Designing a minibinder against ribosomal protein bS20

The target is bS20, a protein of the small ribosomal subunit, from Bradymonas sediminis. Its sequence: MVPTHDSAKKRVRQNAKRRLRNKDIRTRLTNCARSFEKTLAEGDIDAASTAAAKVESVYNRAVSKGVIPKARAARKISRVNQRLNAAKNA

The site consists of arginine-rich helices and a short, mostly nonpolar loop. Our binder has 71 residues in three helices, and starts as: PPLTEDERALLRRARRVVRKFRRRARRTGDPEALARVRAGYRLIRKVAAGKATEPEQDRLEYEVHDMLKED

Backbone model:
């Protein structure tokens, strides 16, 4: 029995909706990372510390929602913290 | 410079997932899906050459995730 044309169209629409919902999460990932880079480049260590905590929060939430792999998020968080610590000790 | 293990793991997953998605995209002839396949391979080449920025690696990761869910 061949699947109906309507079933395939429903799957395409559902996939598009999922991509749109995930776009908001991915935008938050991009924005928090940019904010950290900006505050670090400005030399504002207190703001960079706050931004690093935000990166950790947003990336962990994205892992919980299945948007990115846990290992990728852990590596990003680790690199952010290493760069913050380097800036504190300069 | 050699690729990191994270980059190598991403490439292995991405090549497998994009290839499978390409077969489906070619069967359906969907122009949007075919465009996504082309964009995916462009990112794969950048990562393989060691020239992908972190946001570009993330973009490839996101696309691979979406293609898997649409399989």
């Amino acid at each position: 029995m061949v699947p109906t044309h309507d079933s395939a169209k429903k799957r395409v629409r559902q996939n598009a909706k999922r991509r749109l919902r995930n776009k908001d999460i991915r935008t938050r990932l991009t924005n928090c990372a940019r904010s950290f880079e900006k505050t670090l480049a400005e030399g504002d260590i207190d703001a960079a510390s706050t931004a690093a905590a935000k990166v950790e929060s947003v990336y962990n939430r994205a892992v919980s929602k299945g948007v990115i792999p846990k290992a990728r998020a852990a590596r990003k968080i680790s690199r952010v913290n290493q760069r913050l610590n380097a800036a504190k000790n300069a | 410079p050699p690729l990191t293990e994270d980059e190598r793991a991403l490439l292995r997953r991405a090549r497998r997932v994009v290839r499978k998605f390409r077969r489906r995209a070619r069967r359906t002839g969907d122009p949007e899906a075919l465009a996504r396949v082309r964009a995916g391979y462009r990112l794969i080449r950048k990562v393989a050459a060691g020239k992908a920025t972190e946001p570009e690696q993330d973009r490839l990761e996101y696309e691979v995730h979406d293609m898997l869910k649409e399989d």

Every structure and outcome here comes from computation, with nothing measured in an assay. Each step makes several swaps in the binder and is compared with the reference, the best design so far.

How would you characterise the effect of D6E/H65S/D66Y?

Prediction: binding is impaired. In the reference, binder H65 hydrogen-bonds to the backbone of target G66, while binder D66 forms a salt bridge with target R26. Serine is shorter and tyrosine uncharged, so both contacts may suffer, but the variant cannot be placed reliably.

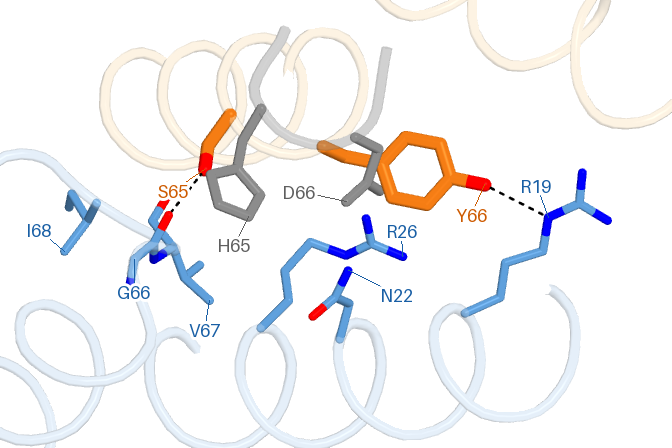
H65S/D66Y near target R26, G66 and V67, with old side chains gray, new ones orange and target residues blue. The close-ups each come from a single predicted structure, whose polar contacts are dashed; the text counts only contacts that most of the models share.

Is D6E/P55E/E63A/H65M bad news for binding?

Prediction: no, binding rises, and this becomes the reference. Binder M65 gives up histidine's hydrogen bond but extends its contact along the target loop from G66 and V67 to I68 and P69. A flexible, nonpolar chain plausibly suits that surface, though the swap is not isolated. Binder E6 keeps the bridges to target R72 and R75, and positions 55 and 63 make no steady contact.

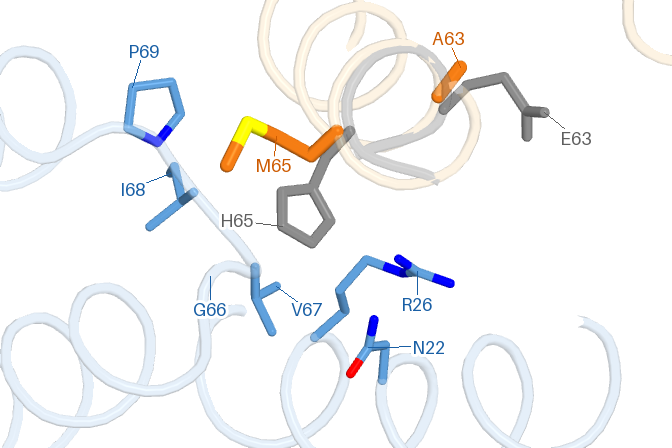
H65M/E63A, with target R26 and the loop from G66 to P69.

True or false: R13Y/K69D would boost affinity?

Prediction: false, affinity goes down. Binder K69 hydrogen-bonds to the backbone of target K65 and G66; aspartate instead pairs with target R18 and R26, and the binder shifts. Binder Y13 loses a faint touch on target P69. The new salt bridges apparently do not repay the losses.

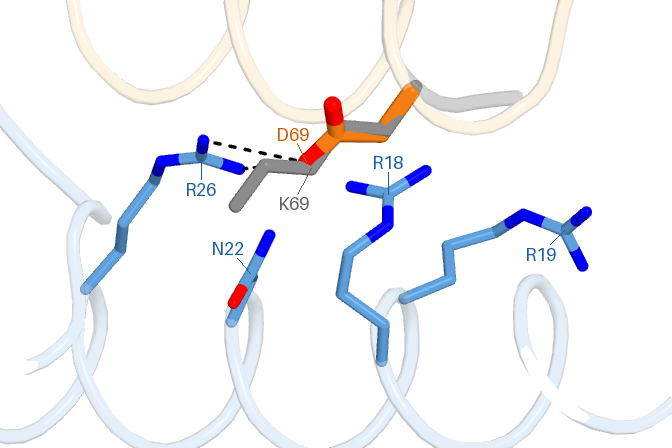
K69D beside target R18, R19 and R26, with the old binder overlaid on the new pose.

How would you sum up R13V/M65I/D66Y?

Prediction: greatly reduced binding, with no dependable model of the complex. Tyrosine again removes the charge that pairs with target R26, and branched isoleucine may follow the target loop less easily than methionine.

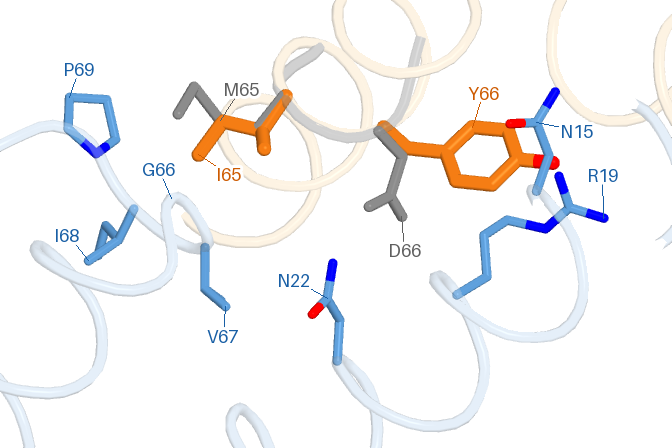
M65I/D66Y overlaid on the earlier pose, near target R19, V67 and I68.

Is E6L/R24S/D58E/E70D worse than the reference?

Prediction: yes, far worse, and its placement is uncertain. Leucine removes an acid paired with target R72 and R75. The swaps at binder 58 and 70 keep their charge but alter their reach toward target R72 and R19, respectively. Any of these could matter.

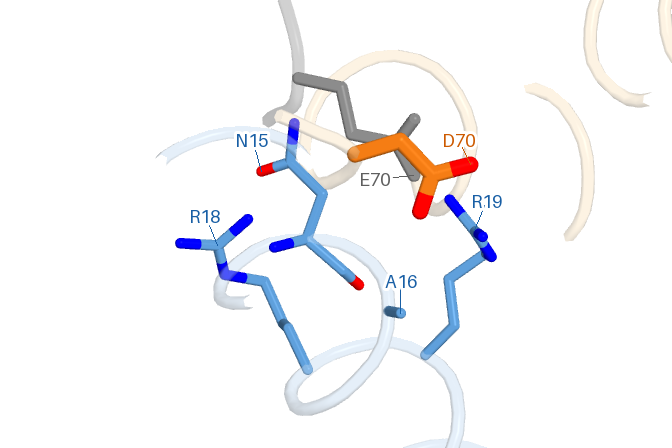
E70D overlaid on the earlier pose, beside target N15 and R19.

What does L10V/D71M do to binding?

Prediction: it improves, and both swaps are kept. Binder V10 now grazes target R72, and binder R13 settles against target P69. Binder M71 has no lasting contact, and E61 loses a bridge to target R72, so the contacts offer no clear explanation.

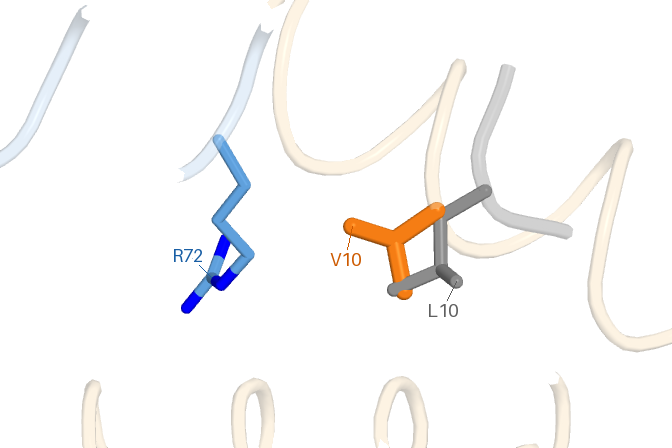
L10V beside target R72.

Does R59E/V64A spell trouble?

Prediction: no, binding rises, giving a new reference. Neither position holds a target contact before or after, and a few contacts elsewhere disappear. A less positive binder may suit so basic a target, but that is only an inference.

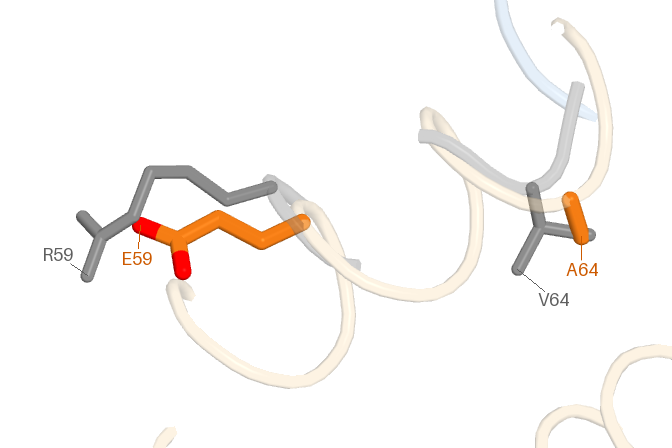
R59E/V64A, with no target residue near enough to draw.

True or false: K51E/K69D would raise affinity?

Prediction: false, affinity falls. Binder position 51 stays out of contact, while position 69 leaves target R18 for R19 and R26. Once more, aspartate here comes with a shifted pose, extra salt bridges and a poorer result. Adding negative charge is evidently not enough.

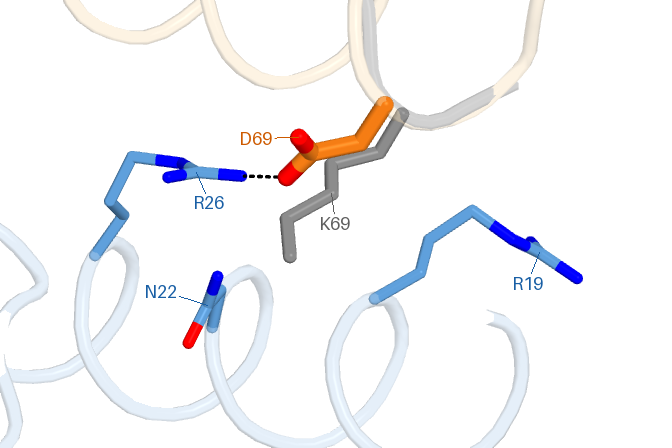
K69D near target R19, N22 and R26, with the old binder overlaid on the new pose.

In short, what follows from Y62E/E70P?

Prediction: much weaker binding, and no trustworthy pose. Binder Y62 lies against target R26, L29, V67 and I68, a largely nonpolar patch that glutamate should fit poorly. Proline removes the acid paired with target R19 and may disturb the end of the binder's third helix.

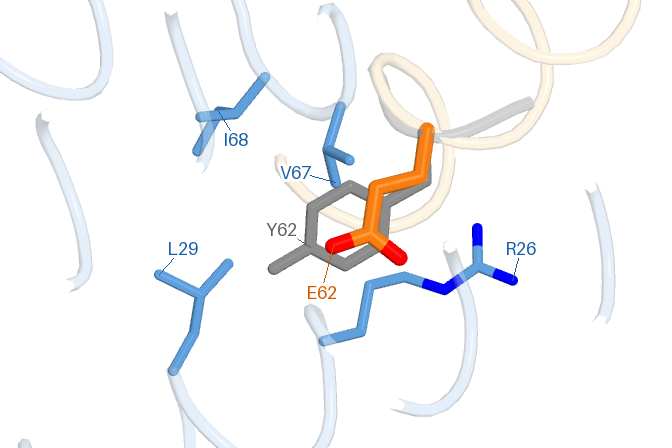
Y62E overlaid on the earlier pose, among target R26, L29, V67 and I68.

Does E6D/V10L/Q57E/A64V bind worse than the reference?

Prediction: yes, it is worse. Binder E6 reaches target R72, R75 and R79, whereas the shorter aspartate keeps only R75. Binder E57 does gain a bridge to target R72, but binder R13 slips off target P69. Reach may matter, although the reversions at 10 and 64 could share the blame.

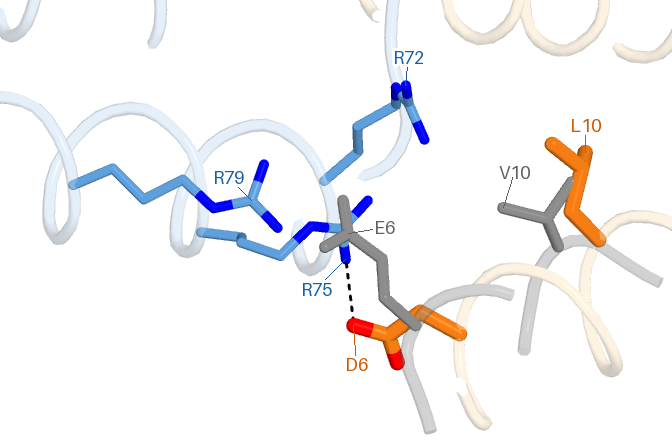
E6D/V10L with target R72, R75 and R79.

How would you describe the outcome of A9E/R36S/K69Q?

Prediction: improved binding, and all three swaps carry forward. Binder E9 gains a salt bridge to target R75 where alanine had no contact. Serine removes a positive charge close to target R19. Binder Q69 stays against target R18 and adds hydrogen bonds to target N22 and the backbone of K65 and G66, as its amide can both donate and accept. Each change plausibly helps.

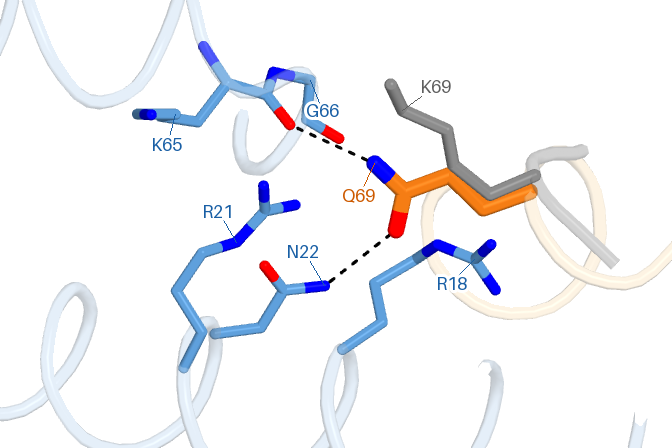
K69Q among target R18, N22, K65 and G66.

Is D58W/Y62E bad news?

Prediction: yes, binding suffers badly, and no convincing pose emerges. Tryptophan cannot keep the bridge from binder D58 to target R72, and glutamate again replaces the ring resting on target L29 and I68. Both variants with Y62E fare very poorly, though neither tests it alone.

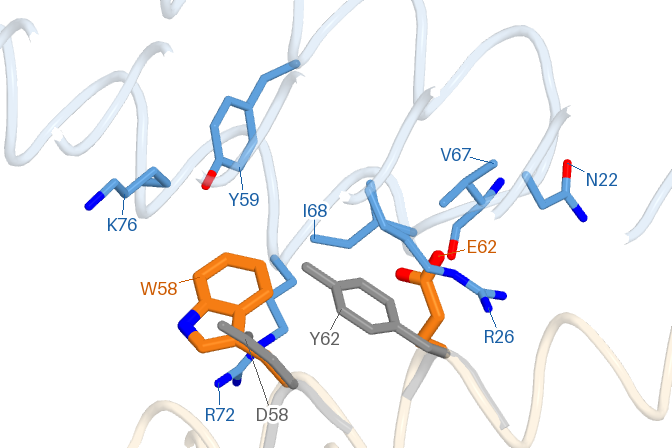
D58W/Y62E overlaid on the earlier pose, near target R26, I68 and R72.

True or false: E6D/D58Y/M65H/D66Q would strengthen binding?

Prediction: false, it drops steeply. The new contacts cannot be read with confidence. The swaps remove acids paired with target R72 and R26, shorten another, and replace the methionine on the target loop, so several losses may add up.

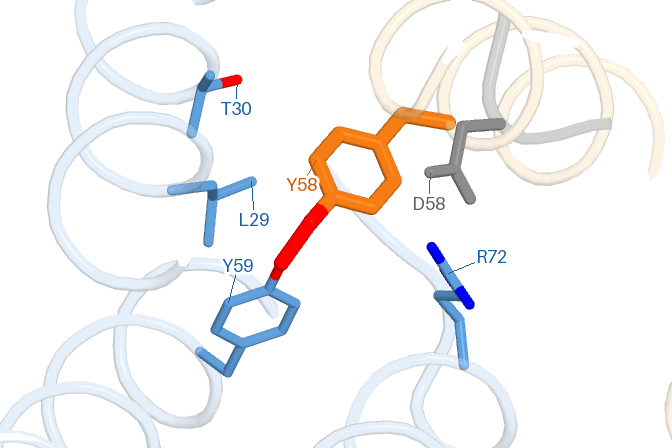
D58Y with target L29, Y59 and R72.

What is the upshot of D66Q/E70N?

Prediction: sharply reduced binding. The binder's two acids form salt bridges with target R26 and R19; the neutral amides only brush target N22 and R19. Binder Y62 also comes away from target L29 and I68. This suggests that one or both acids help seat the third helix.

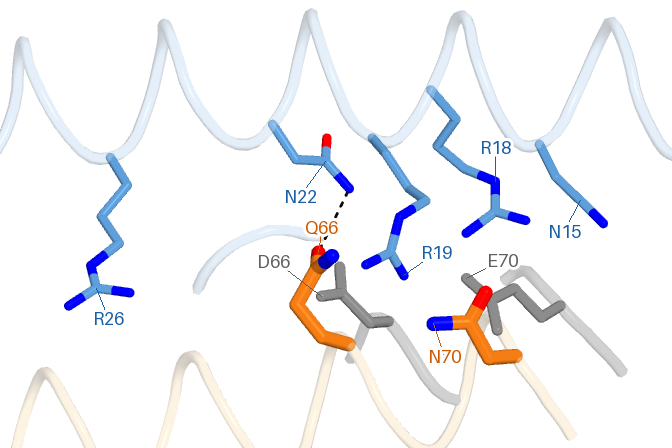
D66Q/E70N beside target R19, N22 and R26.

Is E9R/Q57V a poorer binder than the reference?

Prediction: yes, by a wide margin. Binder R9 puts a positive charge beside target R75, where there was a salt bridge, and binder E6 loses its contacts with target R72, R75 and R79. Valine gives up only a faint touch on target R72, so repulsion seems the likelier cause.

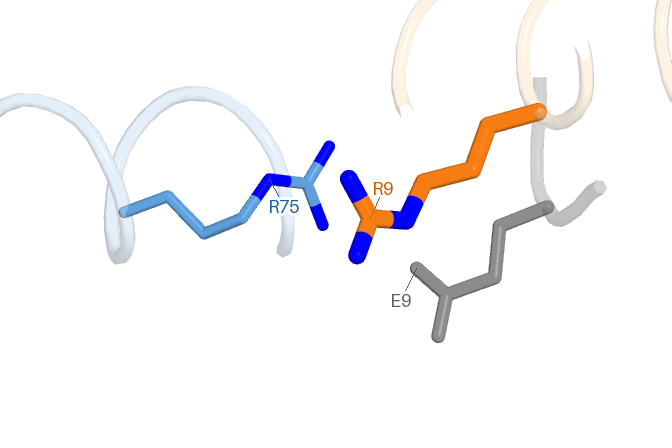
E9R beside target R75.

How does binding fare with E9R/D30N/M65F?

Prediction: it is severely impaired. Binder R9 again faces target R75. Binder F65 keeps target V67, I68 and P69 but loses G66, and binder N30 merely grazes target V12. With the charge reversal present, we cannot judge phenylalanine itself.

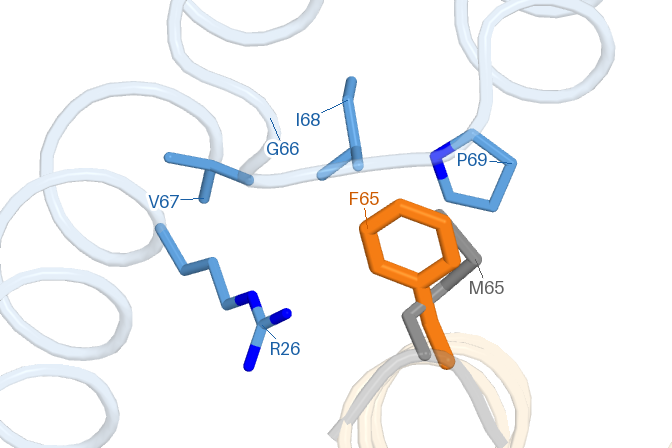
M65F with target R26 and the loop from G66 to P69.

The best design is therefore the reference formed by A9E/R36S/K69Q, which is predicted to bind far better than the start. It carries D6E/A9E/L10V/R36S/P55E/R59E/E63A/V64A/H65M/K69Q/D71M, and reads: PPLTEEEREVLRRARRVVRKFRRRARRTGDPEALASVRAGYRLIRKVAAGKATEEEQDELEYAAMDMLQEM

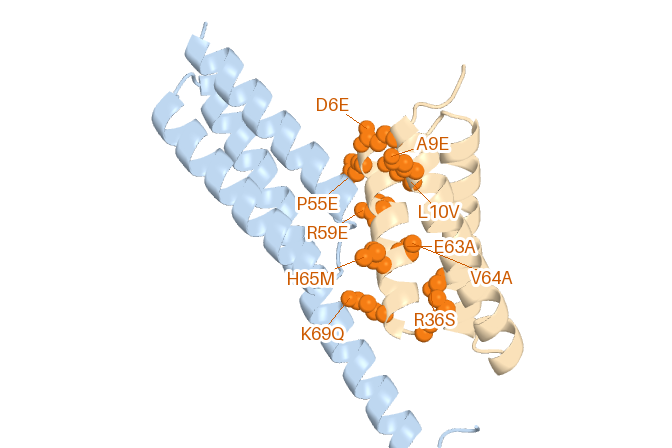
The final complex, with the target pale blue, the binder pale orange and side chains that differ from the start as orange spheres.

So what does this target want? The predictions favor a nonpolar center flanked by well-placed acids. At the center, binder Y62 lays an aromatic ring on target L29 and I68, and flexible M65 follows the target loop. On one side, binder D66 meets target R26, binder E32 and E70 meet target R19, and neutral binder Q69 supplies hydrogen bonds. On the other, binder E6, E9, E54 and D58 engage the target's R72, R75 and R79 cluster, with glutamate apparently preferable to aspartate at 6, while binder R13 and E61 rest on target P69.

Because the swaps come in groups, the cautions are inferences. The predictions argue against positive charge at binder 9 and perhaps 36, glutamate at 62, aspartate at 69, and giving up the acids at 58, 66 and 70. Negative charge seems most useful where it meets an arginine without moving the binder out of place.